Nanobody edits against a cis-CaaD-like tautomerase domain

The target was a tautomerase cis-CaaD-like domain-containing protein from an Acidimicrobiaceae bacterium, and the sequence used may represent one domain of it.

Target sequence: MPFYHAIVRPEVLAPADREALSKDVTNVHCDVTGAPRTFVHVLYTVDDANRLPDDIDVLYRANIRSGRTTEQKAELTTRLQNATAERTSASASRVAIHIEETEASFVMEGGSLLPEPGSPEEEAWKALDT

The site centred on a target strand running from Val95 to Glu101, together with strand residues Leu59 and Arg61 and a loop bearing Arg51, Leu52, Pro53 and Ile56. All structures and binding outcomes described here were computed, not measured.

Starting nanobody: QVQLQESGGGLVQAGGSLRLSCTTSGLTINEAVISWFRQAPGEEREFVGAIEYILGDTDYADSVKGRFTISRDNAKNTFYLQMNSLKTEDTAVYYCAASTLISNYRPEDYDYWGQGTQVTVSS

Both chains were numbered sequentially, without an antibody scheme. In the starting model, the binder's CDR1 and CDR3 lay against the target strand, while CDR2 met the loop, Leu59 and Arg61. Each candidate was compared with its parent, the best design up to that point.

Candidate 1, Thr100Tyr in CDR3, was predicted to impair binding. The binder's threonine had only grazed target Ile99, and the variant could not be placed with confidence. A large aromatic ring may have been hard to accommodate there.

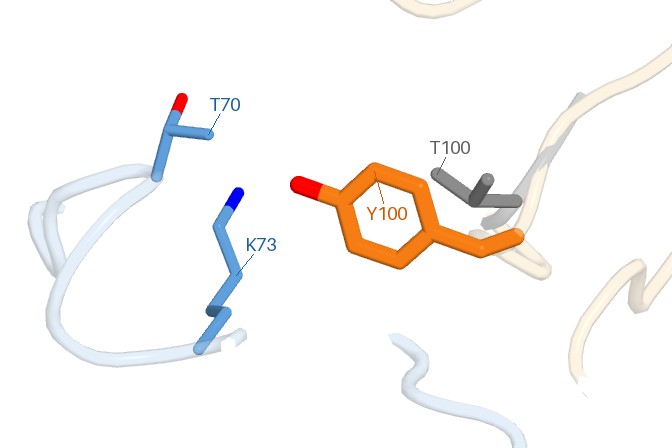
Thr100Tyr near target Thr70 and Lys73, with the old side chain in gray, the new one in orange and target residues in blue. Dashes in these pictures mark polar contacts in a single prediction; the description keeps to bonds found in a majority of the models.

Candidate 2 combined Asn30Arg, Ile54Val and Leu55Asn, and predicted binding was weaker. In the parent, binder Ile54 rested on target Pro53, Ile56, Leu59 and His98, and binder Leu55 on target Arg51, Leu52 and Leu59, whereas binder Asn30 made little contact. No reliable pose emerged, possibly because smaller or more polar side chains covered this greasy patch poorly.

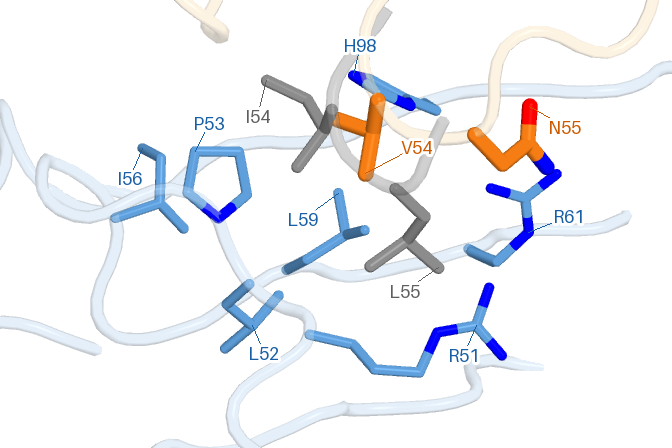
Ile54Val and Leu55Asn beside target Arg51, Leu52, Pro53, Ile56 and Leu59.

In candidate 3, Glu31Asp, Thr100Val and Leu101Phe were together predicted to impair binding. Binder residue 31 had hydrogen-bonded through its backbone to target His98, and binder Leu101 had packed against target Ile99. The new pose was uncertain, and no single edit could be blamed.

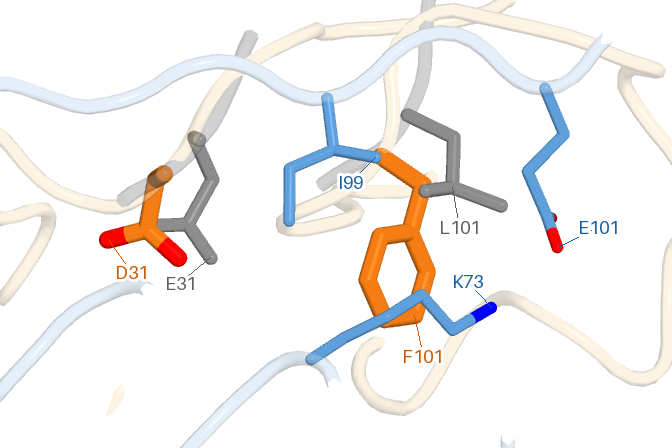
Leu101Phe and Glu31Asp with target Lys73, Ile99 and Glu101.

Candidate 4 carried Ile29Tyr, Glu52Gln and Leu101Trp, which lowered predicted binding. Glutamine lacked the charge behind binder Glu52's salt bridge to target Arg61. Bulky rings also replaced the aliphatic side chains lying on target Ile56, Ala96 and Ile99. Either change might explain why no dependable pose was found.

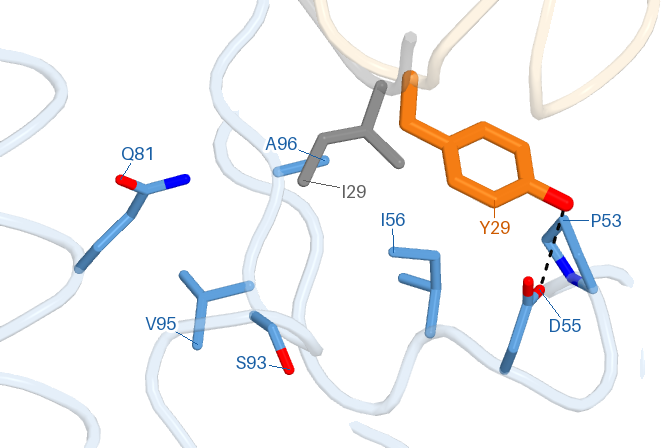
Ile29Tyr among target Pro53, Ile56, Val95 and Ala96.

For candidate 5, Ala32Leu, Leu55Ile and Leu101Ile were predicted to impair binding. The edits enlarged the small binder residue lying on target His98 and moved the branch point of two packing leucines. The pose became uncertain although all remained hydrophobic, suggesting that shape mattered.

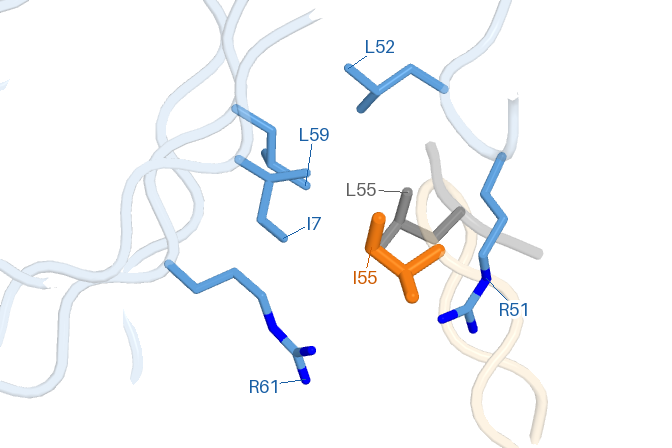
Leu55Ile near target Ile7, Arg51, Leu52, Leu59 and Arg61.

With Glu52Ser, Asp57Gly and Leu101Ile, candidate 6 was also expected to bind less well. It lacked the CDR2 acids that had paired with target Arg61 and Arg51, a plausible reason why it had no trustworthy pose. The starting design was still the parent.

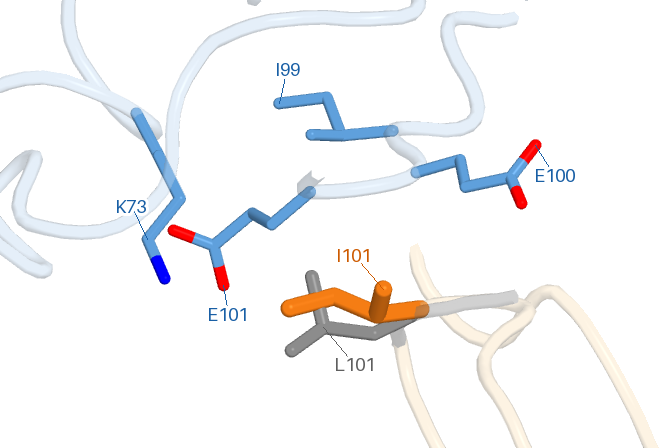
Leu101Ile, overlaid on the parent's pose, near target Lys73, Ile99, Glu100 and Glu101.

Candidate 7 paired Ile29Lys with Ile102Leu and was predicted to improve binding greatly. Binder Lys29 kept the packing on target Ile56 and Ala96 and the backbone hydrogen bond to His98, and it also reached Val95. Binder Leu102 kept its contact with target His98 and its backbone pairing with Ile99, while adding packing on Arg61 and Glu100. Both side chains probably covered more surface through their longer reach, though their contributions were not separated. This candidate became the parent.

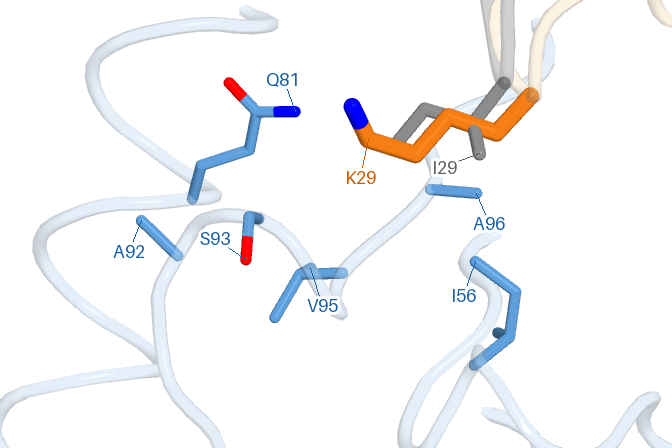
Ile29Lys beside target Ile56, Ser93, Val95 and Ala96.

In candidate 8, Lys29Arg and Asp57Ile left predicted binding essentially unchanged. The arginine exchanged target Val95 and Ala96 for packing on Pro53 and a salt bridge to Asp55. The isoleucine gave up the salt bridge to target Arg51 and scarcely met it. Gains and losses may have cancelled, and the parent was kept.

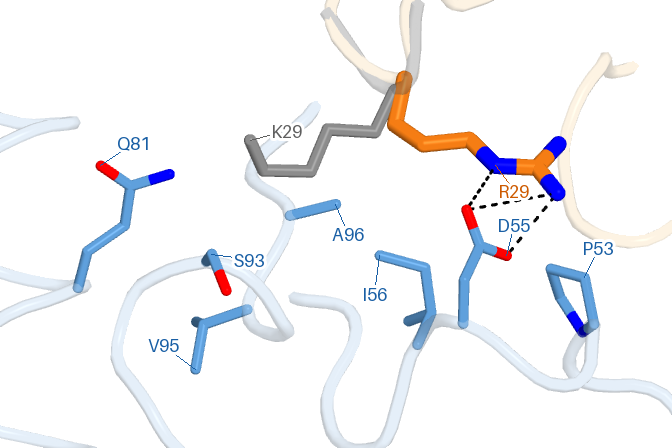
Lys29Arg with target Pro53, Asp55, Ile56, Val95 and Ala96.

Candidate 9, Asn30Ser alone, was predicted to impair binding. Either residue merely brushed target His98, so the effect appeared indirect. Binder Lys29 left target Val95 and Ala96 for a salt bridge with Asp55, and binder Leu102 lost its packing on target Arg61.

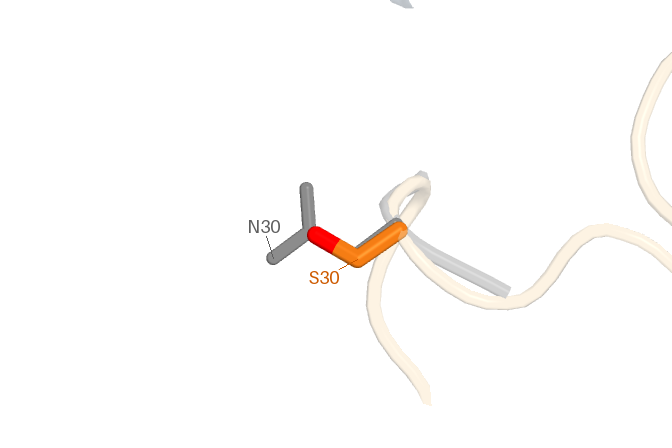
Asn30Ser, with no target residue near enough to be drawn.

Candidate 10, Ile54Leu in CDR2, was predicted to improve binding and became the parent. The leucine stayed on target Pro53 and His98 but lost Leu59 in this model, so the contacts did not explain the gain. A better-fitting shape was one possibility.

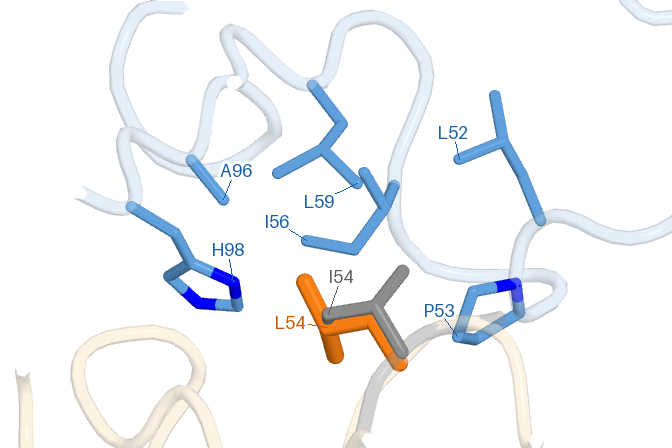
Ile54Leu among target Pro53, Ile56, Leu59 and His98.

Candidate 11 introduced Asn30Ser, Glu31Ser and Ser103Gly, and predicted binding improved again. Binder Ser31 preserved the backbone hydrogen bond to target His98, and binder Gly103 came into light contact with target Glu100. Binder Lys29 gained a hydrogen bond to the backbone of target Ser93. Because Asn30Ser alone had been unfavorable in an earlier parent, the benefit may have come from the other edits or the combination. All three were carried forward.

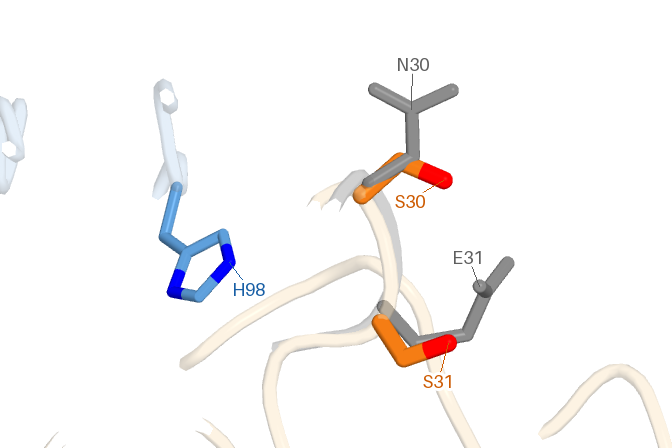
Glu31Ser and Asn30Ser near target His98.

In candidate 12, Ser30Thr, Ala32His and Leu54Val were predicted to impair binding severely. In this parent, binder Leu54 spanned target Pro53, Ile56, Leu59 and His98. Valine may have been too short for that, and histidine may have crowded target His98, but the pose was too uncertain to tell.

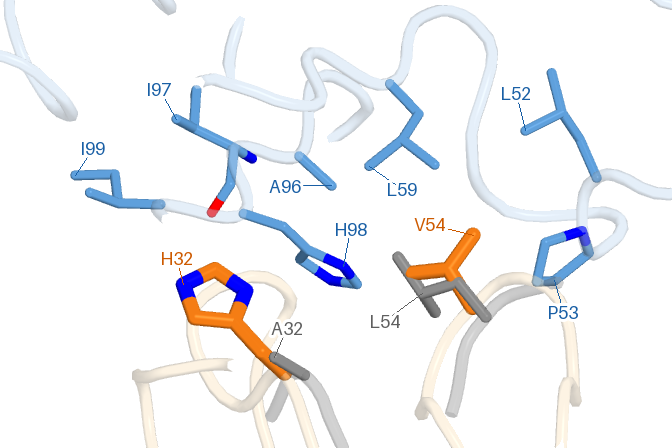
Leu54Val and Ala32His with target Pro53, Leu59, Ala96 and His98.

Candidate 13 restored starting residues through Leu54Ile, Leu102Ile and Gly103Ser, and predicted binding fell sharply. Binder residue 54 lost target Ile56, residue 102 lost target Arg61 and Glu100, and residue 103 no longer touched the target steadily. This was consistent with leucine fitting both packing sites better than isoleucine.

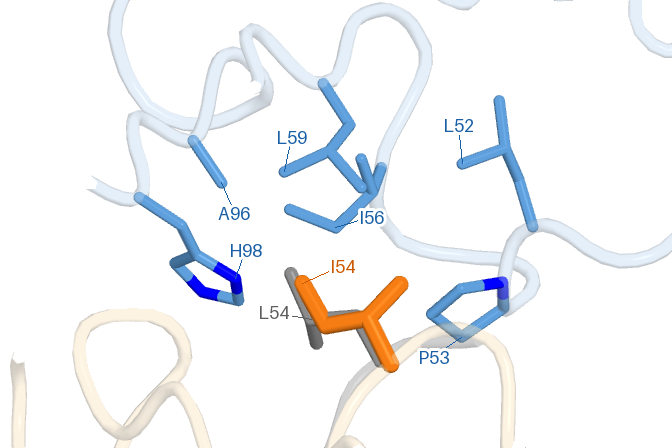
Leu54Ile beside target Pro53, Ile56, Leu59 and His98.

Candidate 14, the single edit Glu52Ser, was predicted to impair binding greatly. Short, neutral serine could not replace the salt bridge to target Arg61, and no confident placement remained. This was the most direct evidence that the binder's acid anchored the interface.

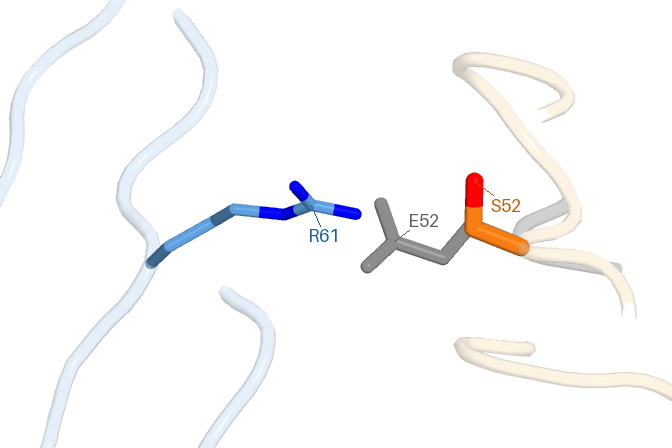
Glu52Ser opposite target Arg61.

For candidate 15, Ala32Ser and Leu55Glu produced a large drop in predicted binding, with no reliable pose. Binder Ala32 had lain on target His98, and binder Leu55 had packed on target Arg51, Leu52 and Leu59, with a backbone hydrogen bond to Arg51. Despite that nearby arginine, a charge probably suited the leucine-lined surface poorly.

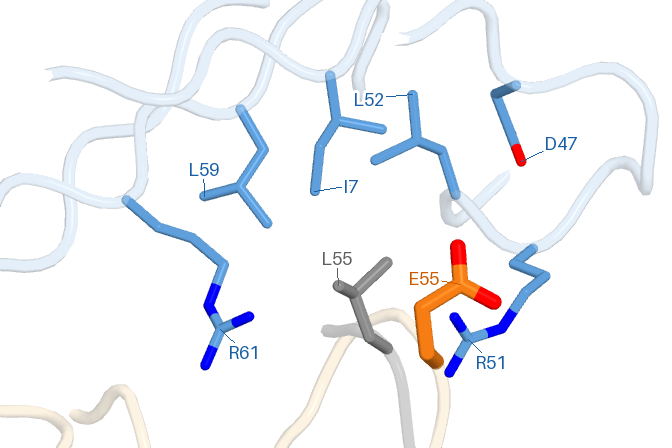
Leu55Glu, overlaid on the parent's pose, near target Arg51, Leu52, Leu59 and Arg61.

Candidate 16, with Ser31Tyr, Leu54Arg and Asp57Gly, was expected to bind far more weakly. It added bulk where the binder's backbone met target His98, put a charge on the hydrophobic patch and removed the partner of target Arg51. Its pose was unresolved, and the effects could not be separated.

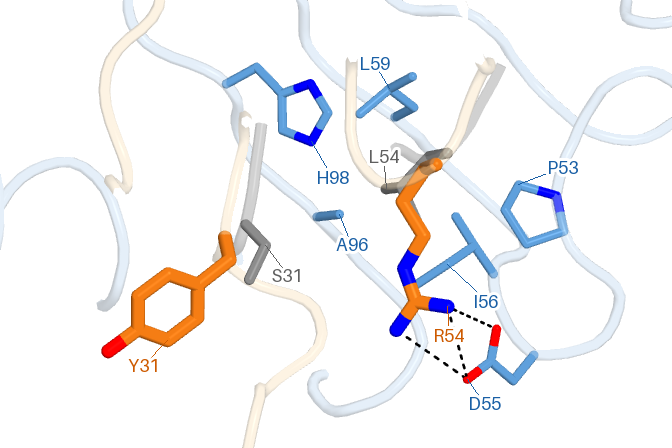
Leu54Arg and Ser31Tyr with target Pro53, Ile56, Leu59 and His98.

Candidate 11 was the best design overall. It carried Ile29Lys, Asn30Ser, Glu31Ser, Ile54Leu, Ile102Leu and Ser103Gly, had a confidently modelled interface, and was predicted to bind far better than the start.

Final nanobody: QVQLQESGGGLVQAGGSLRLSCTTSGLTKSSAVISWFRQAPGEEREFVGAIEYLLGDTDYADSVKGRFTISRDNAKNTFYLQMNSLKTEDTAVYYCAASTLLGNYRPEDYDYWGQGTQVTVSS

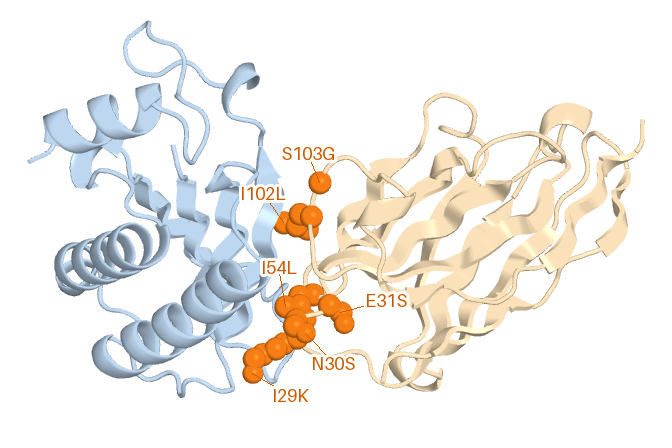
The final complex, with the target in pale blue, the binder in pale orange and side chains that differ from the start as orange spheres.

The predictions favored a binder that held the target strand through backbone hydrogen bonds, from binder residues 29 and 31 to target His98 and from binder residue 102 to target Ile99. They favored leucines at binder positions 54 and 55 over the target's Leu52, Pro53, Ile56 and Leu59 patch, and at 101 and 102 along the strand. An acid at binder position 52, facing target Arg61, appeared critical, while the pairing of binder Asp57 with target Arg51 seemed more replaceable. A long basic side chain suited binder position 29, and the best design had small residues at 30 to 32 and 103. The predictions disfavored removing the acid at 52 and a tyrosine at 100. On the evidence of combined edits, they also argued against polar, charged or beta-branched replacements for the leucines, aromatic rings at 101 and added bulk at 32.